Mutating a minibinder against a Streptomyces DUF5753 domain-containing protein

Target sequence: MTHLPGLLQHEDYVRAVFREAVPPLTPEALESRVEFRVRRRAVLDGAEAPECTFLIHEAALRMRFGEDRMIKSQLDHLLNQSDRKNVTIRVMPFAAGGFPSAGSSTLYVSGPVRQLDTVQLDVPTGSAFLSADTHLANYRSVLDRMEERCLGPDPSRDFIRDVMQDL

Starting binder: SPEEILEKYLRYLRLLFGDDEDDKEHRRELRELMRDLRETFRELMRGGDPELKDKVKDSIIRIVV

All structures and binding effects described here were computed, and none was measured.

1. The binder was altered by p.Phe17Ile and p.Leu52Met. Loop residue Phe17 had touched target Leu107, Val109, Thr118, Gln120 and Phe129, while Leu52 in helix 3 met target Val113. The predicted grip stayed about as it was, so the starting design remained the running best. Ile17 reached only target Gln120 and Phe129, and Met52 grazed Val113, suggesting that the ring's wider contacts were dispensable.

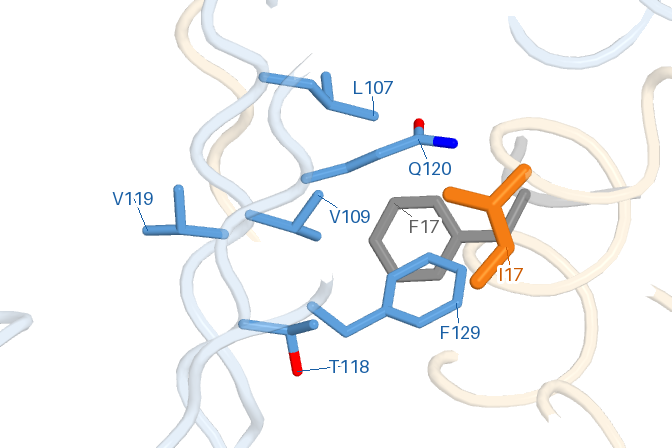
Binder p.Phe17Ile, old side chain gray and new orange, with target residues including Leu107, Gln120 and Phe129 in blue. Throughout, dashed lines are the polar contacts of just the one model drawn; the text goes by what most predictions agree on, which may be fewer bonds.

2. This variant combined p.Tyr12His, p.Phe17Glu, p.Ile60Arg and p.Val64Ala. Tyr12 in helix 1 had touched target Val43 and Pro50, and Phe17 the patch around target Phe129. In the binder's strand, Ile60 paired with target Ser110, and Val64 touched target Leu55, Leu143 and Met146. Predicted affinity rose, and all four mutations entered the running best. His12 preserved the tyrosine's contacts, Glu17 made a backbone hydrogen bond to target Arg40, and Arg60 added contact with target Glu51. Ala64 packed less but stayed paired with target Thr106. New backbone bonds, including one from binder Leu16 to target Gln120, may have helped, though no mutation could be credited alone.

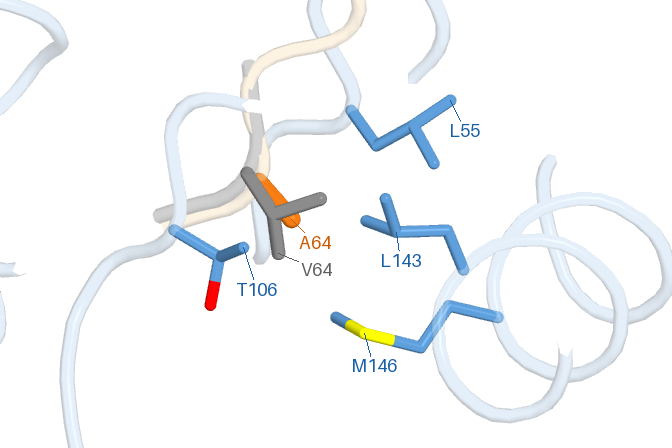
Binder p.Val64Ala with target Leu55, Thr106, Leu143 and Met146.

3. Next came p.Tyr9Leu, p.Gly18Ala, p.His26Phe and p.Leu52Gly. Tyr9 in helix 1 had lain against the target's Pro112 loop, hydrogen bonding to Thr118 and the Leu116 backbone. Gly18 had made little contact, His26 touched target Ser127 and Phe129, and Leu52 target Val113. For this set, predicted binding was far lower than for the running best. Leu9 lost both hydrogen bonds, a plausible cause, although Gly52 also lost its contact and may have destabilized its helix.

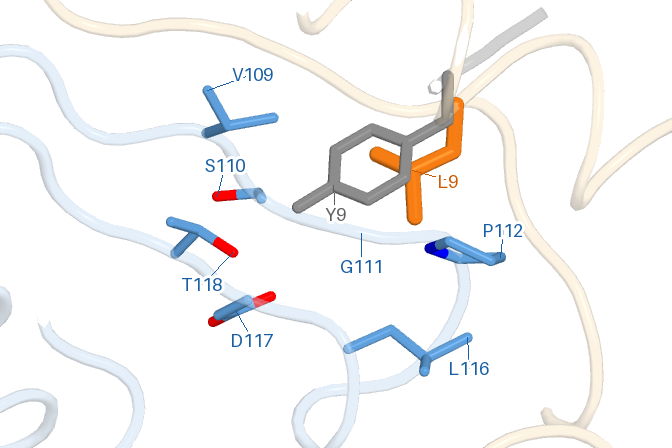
Binder p.Tyr9Leu with target Pro112, Leu116 and Thr118.

4. The binder received p.Lys8Glu, p.Leu33Glu, p.Leu52Tyr and p.Lys55Arg. The original residues had touched target Glu48, Phe129, Val113 and, faintly, Pro112, respectively. Its modelled grip was greatly loosened. Glu8 put a negative charge beside target Glu48, and Glu33 set a carboxylate against target Phe129. Repulsion and the cost of shielding a charge from water probably contributed.

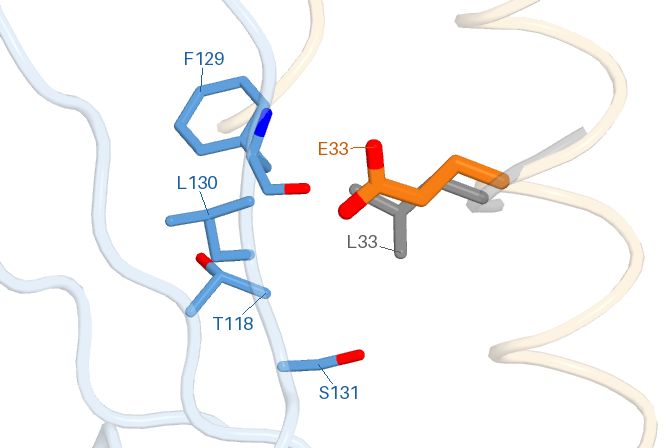
Binder p.Leu33Glu with target Thr118, Phe129 and Leu130.

5. This variant carried p.Tyr12His's histidine onward to isoleucine (p.His12Ile), together with p.His26Leu, p.Val56Tyr and p.Arg62Leu. His12 had touched target Val43 and Pro50 and bonded to the Glu48 backbone. His26 met target Ser127 and Phe129, Val56 grazed target Pro112, and Arg62 formed salt bridges with target Asp144 and Glu147. The result was a predicted affinity loss. Ile12 retained only target Pro50, while Leu62 exchanged the bridges for contact with target Thr53 and Leu55. Lost polar interactions at either position could have been responsible.

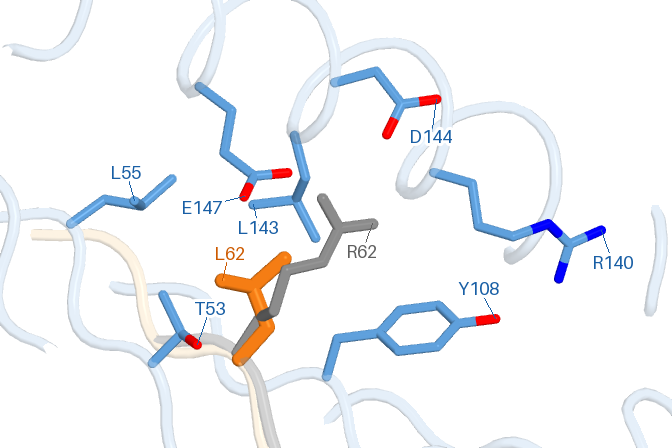
Binder p.Arg62Leu with target Thr53, Leu55, Asp144 and Glu147.

6. The mutations here were p.Ser59Thr and p.Ile63Val. Ser59, just before the strand, had only brushed target Pro50 and nearby residues, while Ile63 sat against target Pro5, Phe54 and Leu107. For this pair, predicted binding was higher, and both joined the running best. Thr59 now rested on target Pro50, and Val63 preserved the isoleucine's packing and backbone pairing. Threonine's extra methyl group offered a plausible explanation, but it was not tested alone.

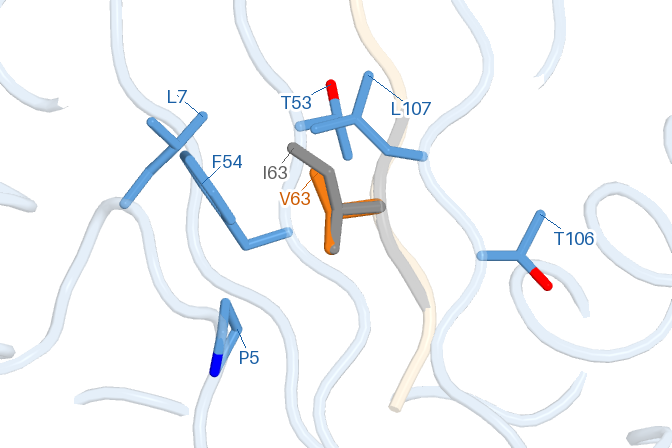
Binder p.Ile63Val with target Pro5, Phe54 and Leu107.

7. The binder was altered by p.Leu30Phe and p.Ile61Ala. Leu30 in helix 2 had touched target Phe129, and strand residue Ile61 had nestled among target Pro50, Cys52 and Leu107. The predicted grip loosened. Phe30 still met target Phe129, but Ala61 kept only its backbone bonds, suggesting that strand pairing needed the support of a larger hydrophobic side chain here.

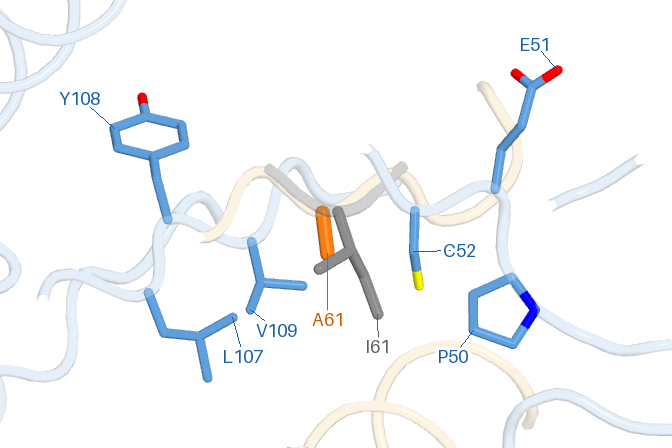
Binder p.Ile61Ala with target Pro50, Cys52 and Leu107.

8. This variant combined p.Ile5Ala, p.Leu16Tyr, p.Leu30Phe and p.Leu44Phe. Leu16, ending helix 1, had touched target Leu7, Val43 and Leu107, with backbone bonds to target Arg40 and Gln120. Ile5, Leu30 and Leu44 had met target Pro112, Phe129 and Gln115, respectively. Predicted affinity fell steeply. Tyr16 reached target Phe129 but lost both bonds, and Ala5 scarcely reached target Pro112. The bulky tyrosine may have displaced the helix end.

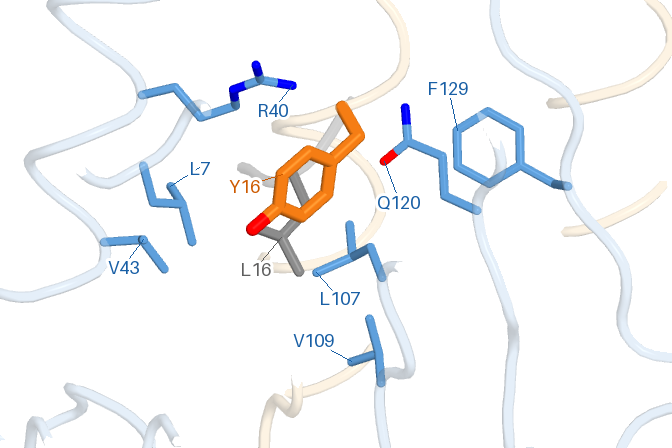
Binder p.Leu16Tyr with target Leu7, Arg40, Leu107 and Gln120.

9. Next came p.Tyr9Ser, p.Asp22Leu, p.Ile61Phe and p.Ala64Thr. Tyr9 had lain along the target's Pro112 loop, Asp22 grazed target Ser32, Ile61 sat by target Cys52, and Ala64 paired with target Thr106. For these mutations, computed binding was far lower. Leu22, Phe61 and Thr64 all gained contacts, but Ser9 touched only target Pro112. Its hydroxyl presumably lay too close to the backbone to replace the tyrosine's.

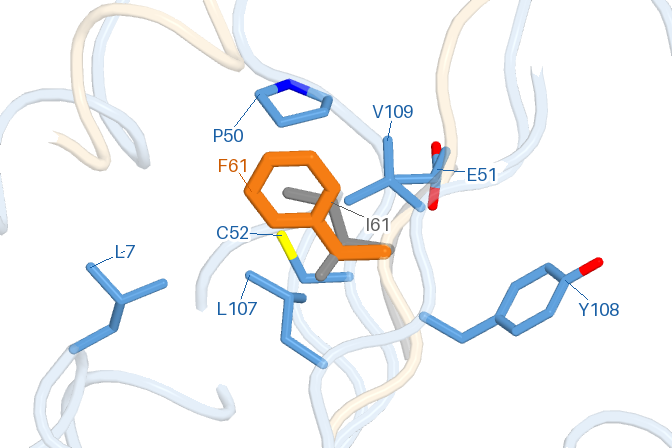
Binder p.Ile61Phe with target Pro50, Cys52, Leu107 and Val109.

10. The binder received p.Leu13Met, p.Leu33Tyr, p.Val56Glu and p.Arg60Glu. The first three positions had touched target Val109, Phe129 and Pro112, respectively, while Arg60 lay on target Ser110 and bonded to the Gly111 backbone. Its expected grip weakened sharply. Met13 and Tyr33 gained contacts, but Glu56 drew away from target Pro112 and Glu60 retained only backbone pairing. The glutamates may have cost the binder some hold on this target loop.

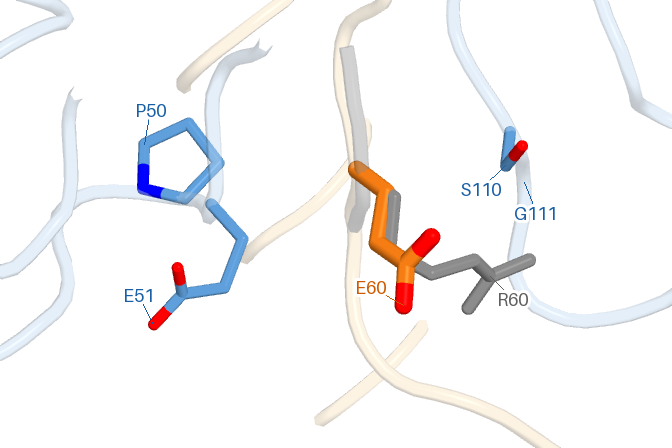
Binder p.Arg60Glu with target Glu51, Ser110 and Gly111.

11. This variant carried p.Tyr9Gln, p.Leu15Ile, p.Thr59Ala and p.Ile61Ser. Tyr9 had bonded to target Leu116 and Thr118, Leu15 touched target Val43, and Thr59 and Ile61 shared target Pro50. A large predicted affinity loss followed. Gln9 made neither hydrogen bond, Ala59 hardly reached the target, and Ser61 kept only backbone pairing. These losses likely outweighed Ile15's new contacts with target Pro50 and Leu107.

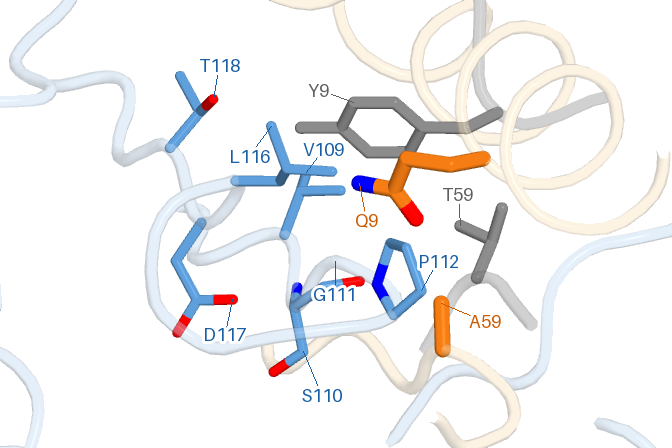
Binder p.Tyr9Gln and p.Thr59Ala with target Ser110, Pro112, Leu116 and Thr118.

12. Helix 2 was altered by p.Glu29Arg and p.Thr40Arg. Glu29 had lacked a stable contact, and Thr40 had touched target Leu116. The predicted grip was essentially unchanged, and neither mutation was kept. Binder Arg29 reached target Phe129, and binder Arg40 bonded to the target's Gln115 backbone. However, binder Leu30 and Leu33 left target Phe129, perhaps cancelling the gains.

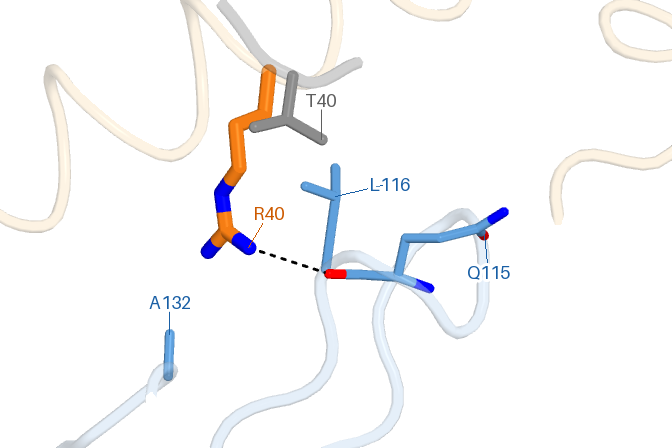
Binder p.Thr40Arg with target Gln115, Leu116 and Ala132.

13. The mutations here were p.Glu17Leu, p.Leu30Val, p.Arg62Tyr and p.Ala64Gln. Glu17 and Ala64 had made only backbone bonds, Leu30 touched target Phe129, and Arg62 bridged target Asp144 and Glu147. For this set, predicted binding was about steady, and the running best stood. Leu17 touched target Gln120 and Phe129, Tyr62 target Thr53, Tyr108 and Leu143, and Gln64 target Phe99 and Met146. The added packing may have compensated for the missing salt bridges.

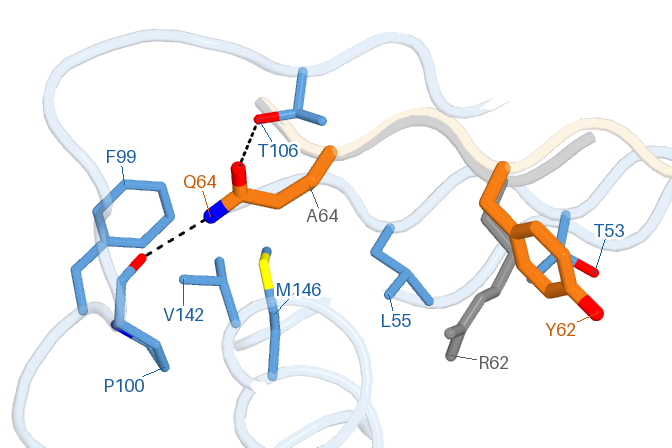
Binder p.Arg62Tyr and p.Ala64Gln with target Thr53, Phe99, Pro100 and Met146.

14. The loop after helix 1 received p.Asp20Glu and p.Asp22Pro. Asp20 had bonded to the target's Gly126 backbone, and Asp22 grazed target Ser32. The modelled grip stayed much as it was, so neither was carried forward. Glu20 instead formed a salt bridge with target Arg33, and Pro22 met target Phe36. The loop apparently exchanged contacts of similar worth.

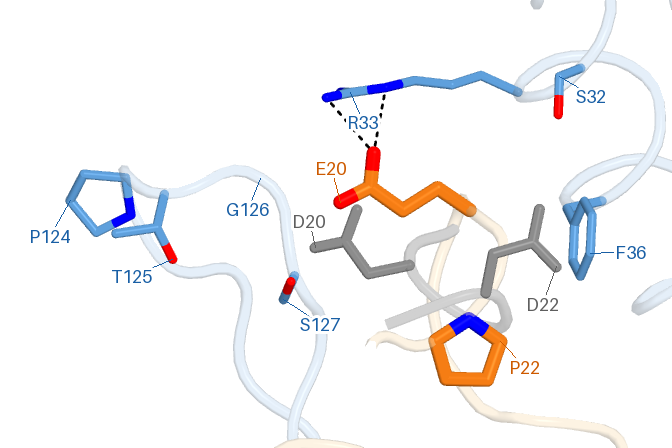
Binder p.Asp20Glu and p.Asp22Pro with target Arg33, Phe36 and Gly126.

15. This variant combined p.Arg11Lys, p.Leu16Val, p.Phe41Ile and p.Thr59Ser. Arg11 had formed a salt bridge with target Glu48, and the others' partners included target Leu7, Pro112 and Pro50, respectively. Predicted affinity dropped heavily. All of those interactions faded or vanished, as did the bond from binder Tyr9 to target Thr118. Each mutation looked conservative, but their shorter reach probably added up.

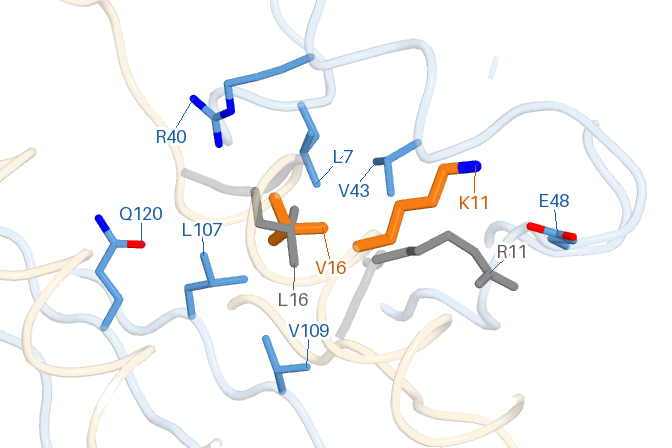
Binder p.Leu16Val and p.Arg11Lys with target Leu7, Val43, Glu48 and Leu107.

16. Next came p.Lys8Phe, p.Asp19Tyr, p.Leu33Phe and p.Arg62Glu. Lys8 had touched target Glu48, and Leu33 target Phe129. Salt bridges had linked Asp19 to target Arg37, and Arg62 to target Asp144 and Glu147. For this set, predicted binding was far lower. Those bridges disappeared, along with that of binder Arg11. Glu62 found target Arg140 but also sat near target Glu147, so poorer charge matching was a likely cause.

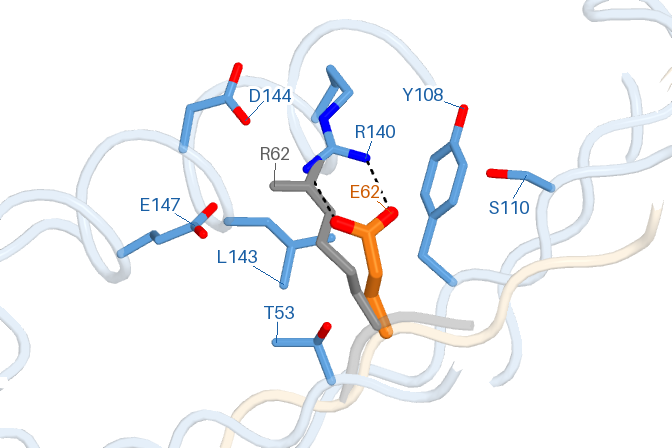
Binder p.Arg62Glu with target Arg140, Asp144 and Glu147.

17. The binder was altered by p.Tyr9Asn and p.Leu16Trp. Tyr9 had spanned the target's Pro112 loop to reach Thr118, and Leu16 had touched target Leu7, Val43 and Leu107. Its computed grip was greatly loosened. Asn9 touched target Pro112 and bonded to the Ser110 backbone but lost the tyrosine's other contacts, while Trp16 retained only target Leu107. One replacement seemed too small and the other too large.

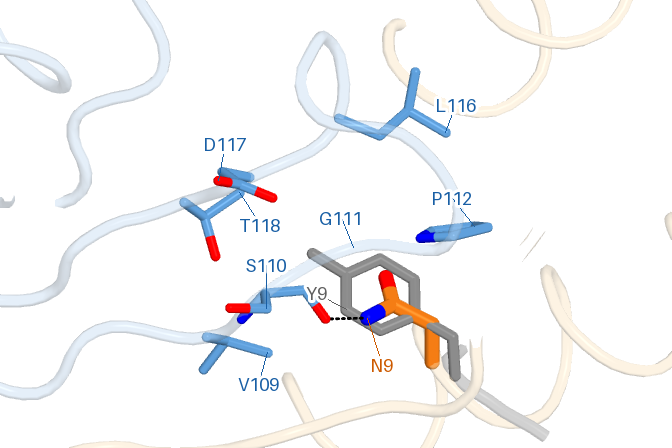
Binder p.Tyr9Asn with target Ser110, Pro112, Leu116 and Thr118.

18. This variant carried p.Leu13Pro, p.Leu15Val, p.Leu52Ile and p.Ala64Leu. The leucines had touched target Val109, Val43 and Val113, respectively, and Ala64 had paired with target Thr106. The predicted affinity loss was large. No reliable bound structure emerged, so contacts could not explain it. Proline, which lacks a backbone amide hydrogen, may have disrupted helix 1.

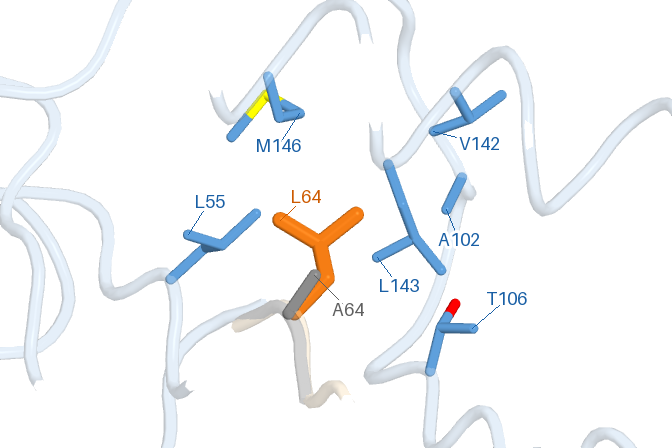
Binder p.Ala64Leu with target Leu55, Thr106, Leu143 and Met146.

The overall best was variant 6, predicted to bind far better than the start. It carried p.Tyr12His, p.Phe17Glu, p.Ser59Thr, p.Ile60Arg, p.Ile63Val and p.Val64Ala.

Final binder: SPEEILEKYLRHLRLLEGDDEDDKEHRRELRELMRDLRETFRELMRGGDPELKDKVKDTRIRVAV

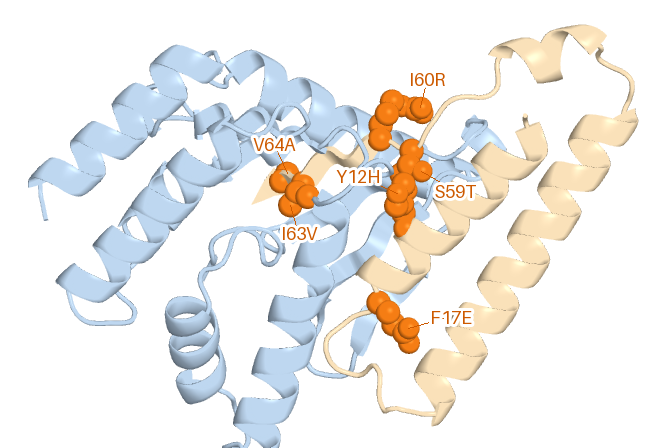
The whole final complex, target pale blue and binder pale orange, with side chains that differ from the start as orange spheres.

The predictions favored a binder whose residues 60 to 65 paired with two target strands, around Thr53 and Tyr108. They favored branched hydrophobic side chains at binder positions 61 and 63, with threonine at 59 and arginine at 60, while alanine sufficed at 64. Binder Arg62 suited target Asp144 and Glu147, although tyrosine was tolerated in one combination.

On helix 1, the predictions favored Tyr9, with its ring against the target's Pro112 loop and its hydroxyl within reach of target Thr118, and a medium-sized Leu16 among target Leu7, Val43 and Leu107. Every variant replacing either fared far worse, though always alongside other mutations. Basic residues at binder positions 8 and 11 suited target Glu48, and binder Asp19 suited target Arg37, whereas binder positions 17, 20, 29 and 40 accepted alternatives.

The predictions argued against shrinking binder positions 9 or 61, resizing 16, putting acids at 8, 33, 60 or 62, and placing proline within helix 1, all inferred from combined mutations. Extra contacts elsewhere did not make up for losing the main anchors.